# A helical minibinder against a PorT family protein

The starting design is a 75-residue minibinder that lays three helices against a PorT family protein from a Bacteroidota bacterium. All structures and binding effects described here come from computation, not measurement.

Target sequence: MKNTFIILAFVSASIVSHAQTNNDIIPPQPIEQSKFSIGVKGAFGHSFLMPYSEPAFMPSWDAGISTIFSPYEHLGFGIDATYSGEGVKFVTPEYTSVTHLNYVRVPVKVIYFFRHYDKDFRPKVAIGPTIGFLTNKGENAGYNKFDFGANASLGFNYRLLRAVWLNADASYYQGFTDVYKSNNEKDLNGNVRLNLGLSFGF

Starting design: DRLRELVQRLRQPGLSPQERQELEQEIEHEIRQRLRPRSKQKLEQQAKQQEAAGLPSPAAAFSYFHNLFALSLLQ

Structure prediction before any mutation:
């Protein structure tokens, strides 16, 4: 609780400081690259298991914190921490099976921005590994706690203020590890999502 | 059949929450066992059809290579 207020206060103070600088009547200064940024993100989409074709729509969501380290003009490295609602839905004539798999996920990303950081609109692509830890084992005793896979996304960042960015992307996650504890055949997590976020640079 | 039997047991009154959860997991397992061979076969057939069609667009090419990637992960 208190840590959330401290983070929000810090972000608010940063915004006010930049706004005061921008209120000067001085001519425009070059935009300097923010080497580090932190923000919040949310997403909604569809979750499934591979190899199953034609699954029913299964709502998927996540929310969390995103960080980006940008040591280069077009290349950045991101680490997120999110709480992710996933699962799968099967519809048969006899029964509708709905399984909810909730994870704490840590996506790690290499991010390429197609335009220089002084531009207001920066298309981007990202790829990297993601780990996950199942949080609702009590409902899903037959499922593995650990999940590992890869993420890929494409989208853009749009500058709202000098160091404040709107983040938008479409993302795909492909699991590489079997979600179920015992059988000869792999079932792999997958999801597709639309993501929106707000990030603050330093 | 086994799926119908399990569903009928699930609908009976007096199940504890634990018993209900165990039955739901067993039903899920039965459904997966029925669907998995058909789903894998459909992926293989789709990839063969895409290969025969010669990949007429960038979207068709992406779908084909994604299907090959999915099949390799399932090995």
């Amino acid at each position: 609780m208190k840590n959330t207020f401290i983070i929000l206060a810090f972000v608010s103070a940063s915004i006010v400081s930049h706004a005061q600088t921008n209120n000067d009547i001085i001519p425009p200064q070059p935009i300097e690259q923010s080497k580090f940024s932190i923000g919040v993100k949310g997403a909604f989409g569809h979750s499934f298991l591979m190899p199953y074709s034609e699954p029913a729509f299964m709502p998927s969501w996540d929310a969390g914190i995103s960080t980006i380290f940008s040591p280069y003009e077009h290349l950045g490295f991101g680490i997120d921490a999110t709480y992710s609602g996933e699962g799968v839905k099967f519809v048969t004539p006899e029964y509708t099976s709905v399984t909810h798999l909730n994870y704490v996920r840590v996506p790690v990303k290499v991010i390429y921005f197609f335009r220089h950081y002084d531009k207001d609109f920066r298309p981007k692509v990202a790829i990297g590994p993601t780990i996950g830890f199942l949080t609702n084992k009590g409902e899903n005793a037959g499922y593995n706690k650990f999940d590992f896979g890869a993420n890929a996304s494409l989208g853009f960042n749009y500058r709202l203020l000098r160091a404040v960015w709107l983040n938008a992307d479409a993302s795909y996650y492909q699991g590489f590890t079997d979600v179920y504890k015992s059988n000869n055949e792999k079932d792999l997590n997958g999801n597709v999502r639309l993501n929106l976020g707000l990030s603050f640079g330093f | 059949d086994r799926l119908r039997e399990l569903v009928q047991r699930l609908r009976q009154p007096g199940l504890s929450p634990q018993e209900r959860q165990e039955l739901e997991q067993e039903i899920e397992h039965e459904i997966r066992q029925r669907l998995r061979p058909r789903s894998k076969q459909k992926l293989e057939q789709q990839a063969k059809q895409q290969e025969a069609a010669g990949l007429p667009s960038p979207a068709a090419a992406f779908s084909y290579f994604h299907n090959l990637f999915a099949l390799s992960l399932l090995q």

The binder's first helix rests on target Glu94 and Tyr95. Its second runs across target Tyr52, Phe90 and Tyr180 and meets the acidic Glu185 and Asp187. Its third covers target Met50, Phe176 and Leu188. Each variant is built on and compared with the current lead, the best design so far.

## Along the second and third helices

Leu43Val shortens a second-helix residue that only grazes target Pro51. In silico, affinity declines relative to the starting design, which remains the current lead. Val43 has no lasting contact, and binder Ser39 and Lys42 lose their hold on target Tyr52, Ser53 and Glu54. Contacts gained elsewhere suggest that valine, a poorer helix former, shifts the helix.

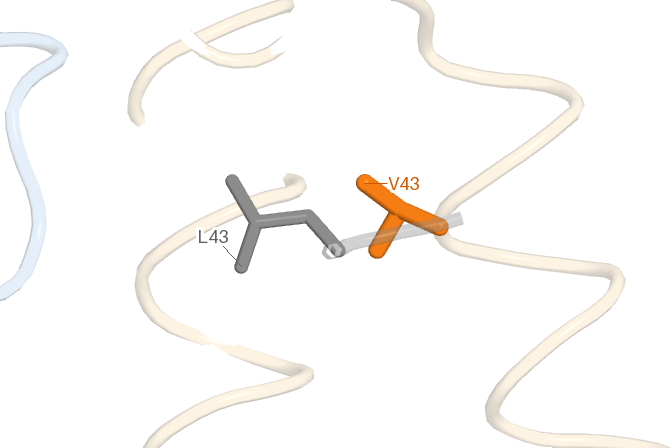
Leu43Val, old side chain gray and new orange, with no target residue (blue in other close-ups) near enough to draw. Throughout, dashed lines are the polar contacts of just the one model drawn; the text goes by what most predictions agree on, which may be fewer bonds.

Arg11Ile and Arg32Asp come together. Binder Arg11 brushes target Glu94, while Arg32 lies against target Tyr52, Phe90 and Tyr180 and pairs with Asp187. The sequence containing both is predicted to bind far more loosely and is dropped. No reliable bound structure emerges. Repulsion from target Asp187 is a plausible cause, though neither edit is isolated.

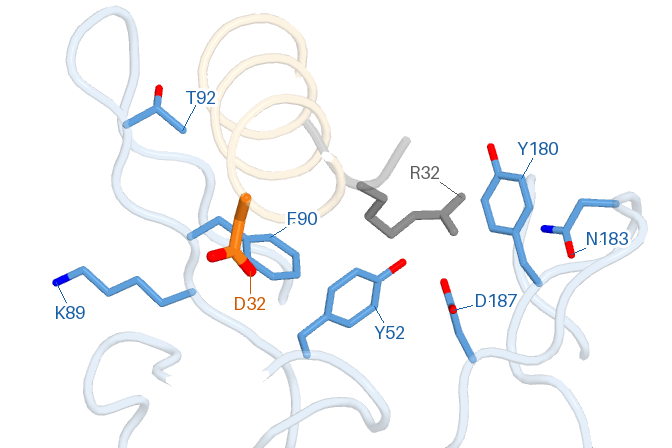
Arg32Asp, overlaid on the earlier pose, among target Tyr52, Phe90, Tyr180 and Asp187.

His66Thr replaces a third-helix histidine that hydrogen-bonds to target Tyr172. The binder bearing it is expected to stick less well than the current lead. Thr66 makes no stable contact, probably because it is too short to reach the tyrosine.

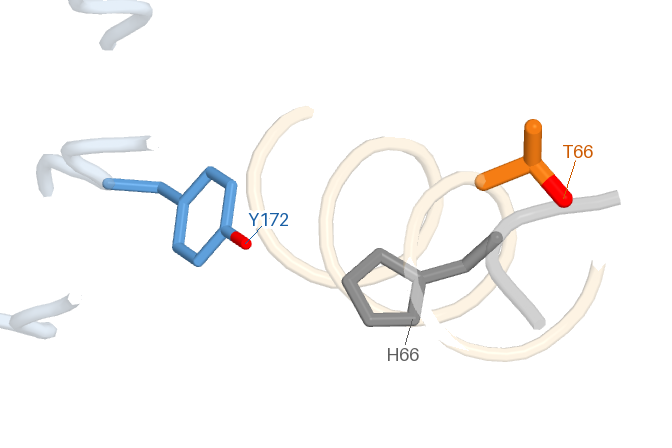
His66Thr beside target Tyr172.

Arg32Gln removes the charge from the arginine lying between the target's aromatic rings and Asp187. The computed effect is neutral, and arginine stays. Gln32 lacks the salt bridge but still touches target Tyr52 and Tyr180, hydrogen-bonding to the latter. Positive charge seems dispensable here if a polar side chain keeps some of the packing.

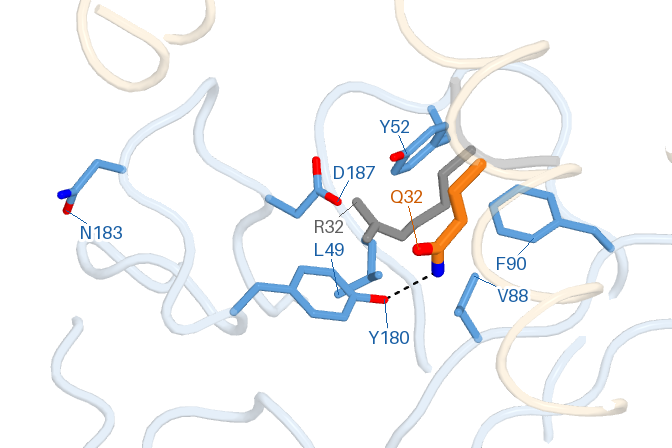
Arg32Gln among target Tyr52, Phe90, Tyr180 and Asp187.

Leu43Val, near target Pro51, is now paired with Phe69Asp, which replaces a ring resting on target Phe176. Introduce both and predicted binding declines. The model cannot place this binder with confidence. A carboxylate should suit the hydrophobic patch poorly, but Leu43Val is unfavorable alone, so the aspartate's share is unclear.

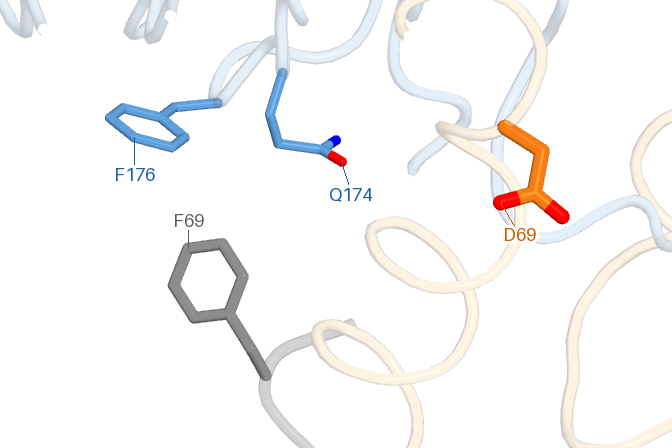
Phe69Asp, overlaid on the earlier pose, near target Gln174 and Phe176.

## Around target Tyr52 and Phe90

Ile31Leu and Arg36Asp both alter the second helix. Binder Ile31 touches target Phe90 and Thr92, while Arg36 lies against target Pro51 and Tyr52 and forms salt bridges with Glu185 and Asp187. In silico, affinity falls far below that of the current lead. No dependable pose results. An acid facing the target's acids is the likelier culprit, although the leucine may contribute.

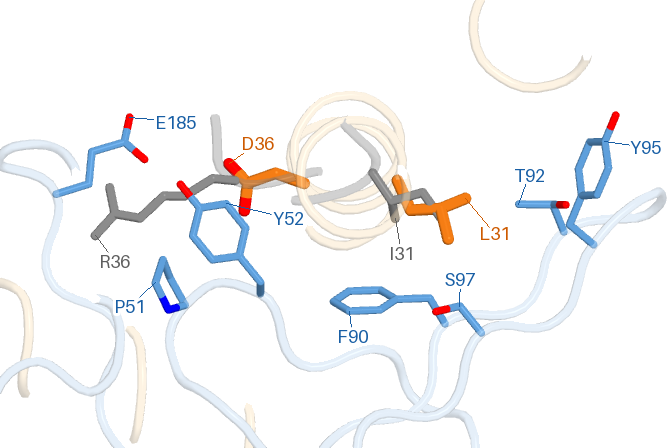
Arg36Asp and Ile31Leu with target Pro51, Tyr52, Phe90, Thr92 and Glu185.

Ser39Ala changes a serine that touches target Tyr52 and hydrogen-bonds to the backbone of Ser53. The sequence containing it is predicted to bind more tightly and becomes the current lead. Ala39 nestles against target Pro51 and Tyr52, and binder Glu28 moves its hydrogen bond from target Tyr143 to Tyr180. Alanine's nonpolar surface and preference for helices may outweigh the lost backbone bond.

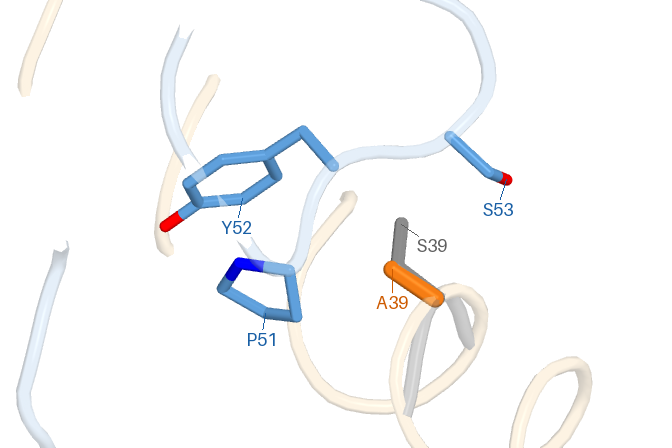
Ser39Ala beside target Pro51, Tyr52 and Ser53.

## From target Tyr180 to the Met50 patch

Glu28Val is combined with Leu73Asp. Binder Glu28 touches target Ser97 and bonds to Tyr180, while Leu73 sits among target Met50, Gln174, Phe176 and Leu188. The binder bearing both is expected to stick far worse than the current lead. Its placement is uncertain. Losing a hydrogen bond and burying a charge could each be responsible.

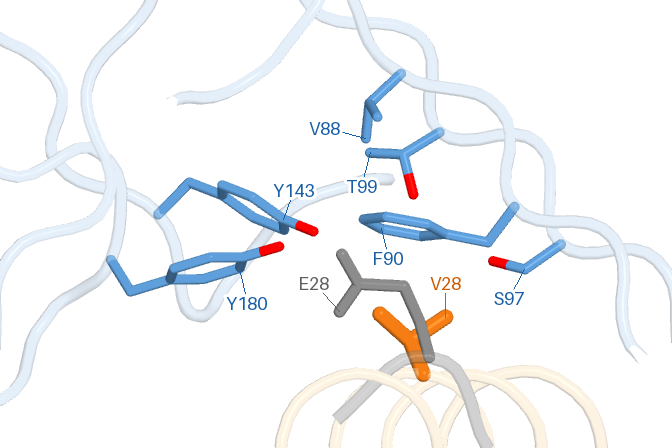
Glu28Val with target Ser97, Thr99, Tyr143 and Tyr180.

His29Arg alters a second-helix position with no lasting target contact. The modelled effect is neutral, and the edit is left behind. Arg29 finds no partner either, which probably explains the indifference.

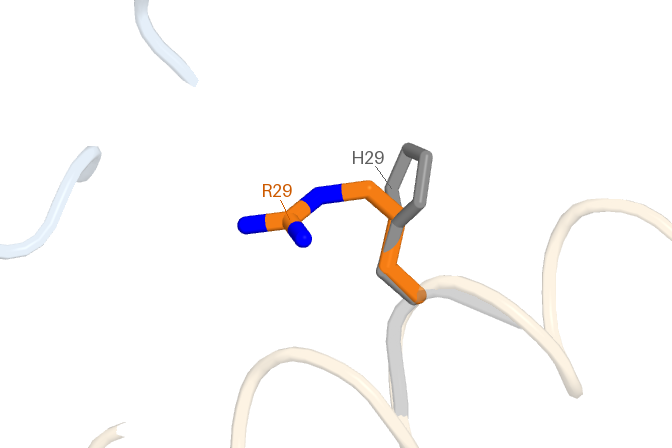
His29Arg, with no target residue near enough to draw.

Phe69Tyr adds a hydroxyl to the ring resting on target Phe176. Introduce it and the result is a large improvement in predicted binding, making this the current lead. Tyr69 reaches target Met50 and Leu188 as well as Phe176. Nearby, binder His66 gains contact with target Met50 and a hydrogen bond to Gln174, while second-helix contacts rearrange around target Pro51 and Tyr52. Tyr69 shows no hydrogen bond of its own to the target, so better seating of the third helix is the likely benefit.

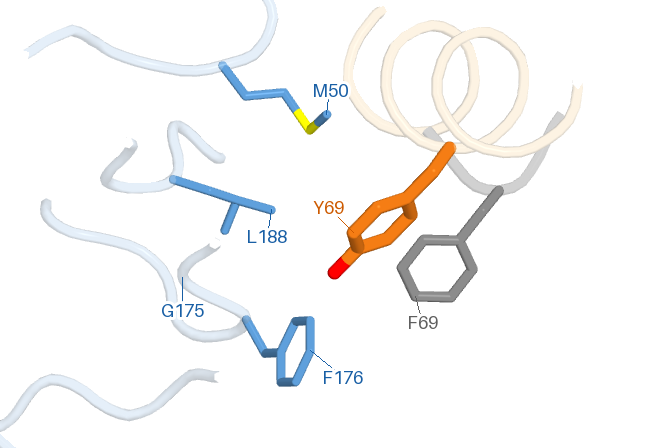
Phe69Tyr with target Met50, Gly175, Phe176 and Leu188.

## The polar rim and neighboring sites

Lys42Val replaces a second-helix lysine salt-bridged to target Glu54. In silico, affinity is on par with the current lead, which keeps lysine. Val42 touches target Ser53 instead, suggesting that the bridge is worth little or that new packing offsets its loss.

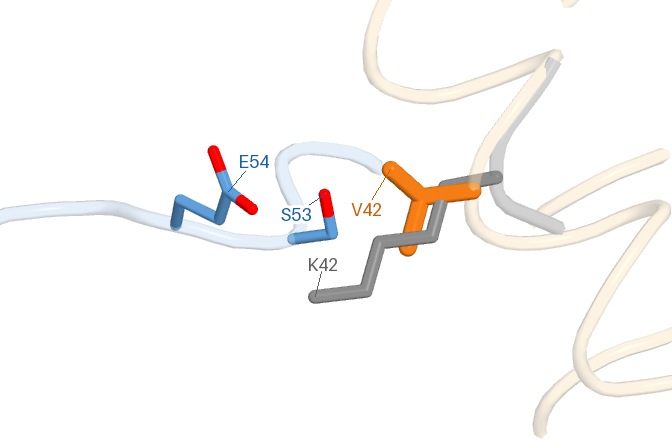
Lys42Val beside target Ser53 and Glu54.

Gln21Ser shortens a second-helix residue that touches target Glu139 and bonds to the backbone of Gly138. The sequence containing it is predicted to bind about as tightly and is not adopted. Ser21 bonds to the backbone of target Glu139, and binder Gln25 to that of target Gly142, apparently an even trade.

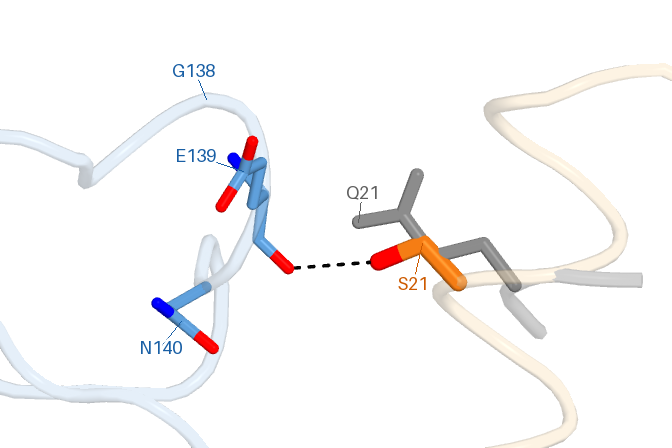
Gln21Ser near target Gly138, Glu139 and Asn140.

Gln33Ala comes with Ala70Leu. Binder Gln33 hydrogen-bonds to target Glu185, and Ala70 touches target Met50 and Pro51. The binder bearing both is expected to stick as well as the current lead, and neither edit is kept. Ala33 loses its contact, and Leu70 keeps alanine's partners while binder His66, Tyr69 and Leu73 lose target Met50. The extra bulk may simply displace its neighbors.

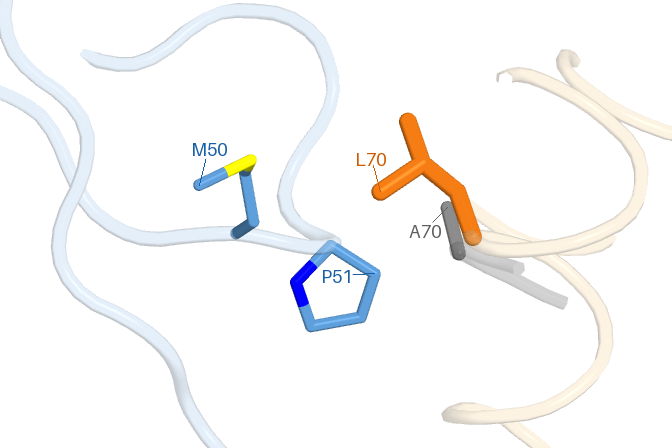
Ala70Leu against target Met50 and Pro51.

## The flanks at target Glu94 and Tyr143

Arg34Ile replaces a second-helix arginine that only skims target Glu94. The computed effect is neutral, and the current lead stands. Ile34 makes no persistent contact, consistent with a peripheral position.

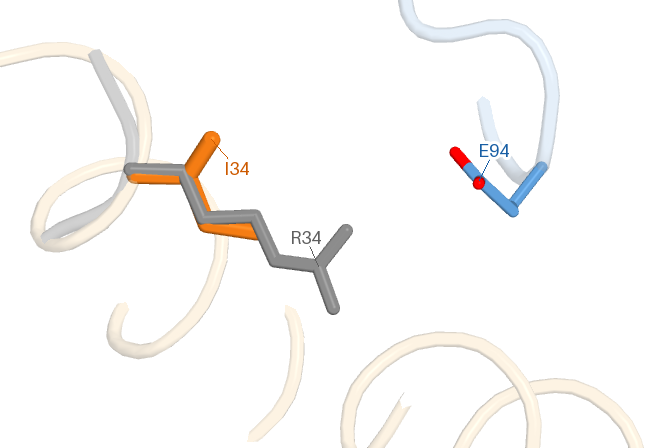
Arg34Ile near target Glu94.

Gln25Phe is paired with Gln33Met. Binder Gln25 lightly brushes target Glu139, Asn140 and Ala141, while Gln33 bonds to target Glu185. Introduce both and predicted binding improves, so both enter the current lead. Phe25 lies against target Gly142, Tyr143 and Tyr180, and Met33 rests on target Glu185. The new aromatic packing is an attractive explanation, but the two contributions cannot be separated.

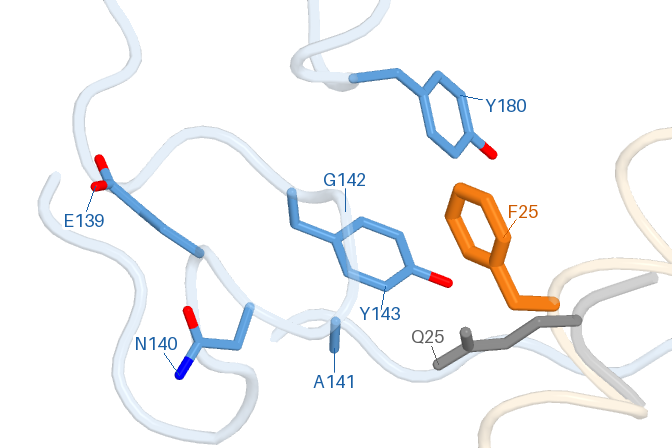
Gln25Phe with target Glu139 through Tyr143, and Tyr180.

Val7Trp enlarges a first-helix residue that sits on target Tyr95. In silico, affinity roughly matches that of the current lead, and valine stays. Trp7 finds no stable contact, and binder Leu10 and Ile27 leave target Tyr95 as Leu3 moves onto it. This flank seems able to rearrange at little cost.

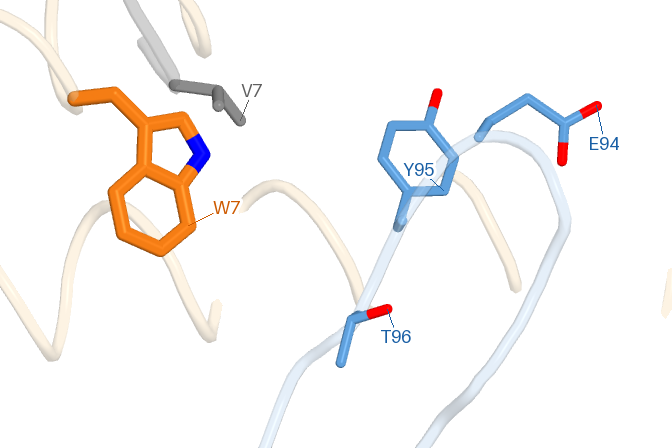
Val7Trp near target Glu94, Tyr95 and Thr96.

## The interface as a whole

The best design carries Gln25Phe, Gln33Met, Ser39Ala and Phe69Tyr. It is predicted to bind far better than the starting design, with a confidently modelled interface.

Final design: DRLRELVQRLRQPGLSPQERQELEFEIEHEIRMRLRPRAKQKLEQQAKQQEAAGLPSPAAAFSYFHNLYALSLLQ

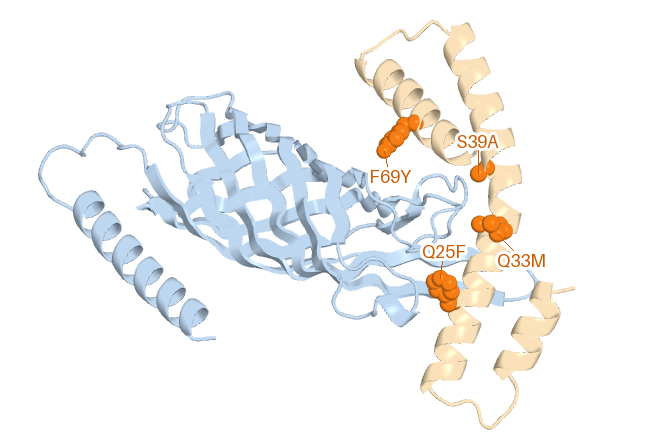
The final complex, target pale blue and binder pale orange, with side chains that differ from the start as orange spheres.

The predictions favor a binder that covers two main surfaces. On the target's Met50, Phe176 and Leu188 patch, they prefer tyrosine to phenylalanine at binder position 69 and hydrogen-bonding histidine to threonine at 66, with nonpolar Ala70 and Leu73 alongside. Across target Tyr52, Phe90 and Tyr180, the favored design packs binder Ile31 and Leu35 and extends Arg32 and Arg36 toward target Asp187, although glutamine also serves at 32. Small, nonpolar alanine is preferred at binder position 39, as is the pairing of phenylalanine at 25 with methionine at 33.

Binder positions 7, 21, 29, 34 and 42 tolerate the substitutions tried without predicted gain. The predictions disfavor valine at 43 and every variant placing aspartate at 32, 36, 69 or 73. Each aspartate came with another edit, but together they suggest keeping short acidic side chains away from this target's acidic and hydrophobic surfaces.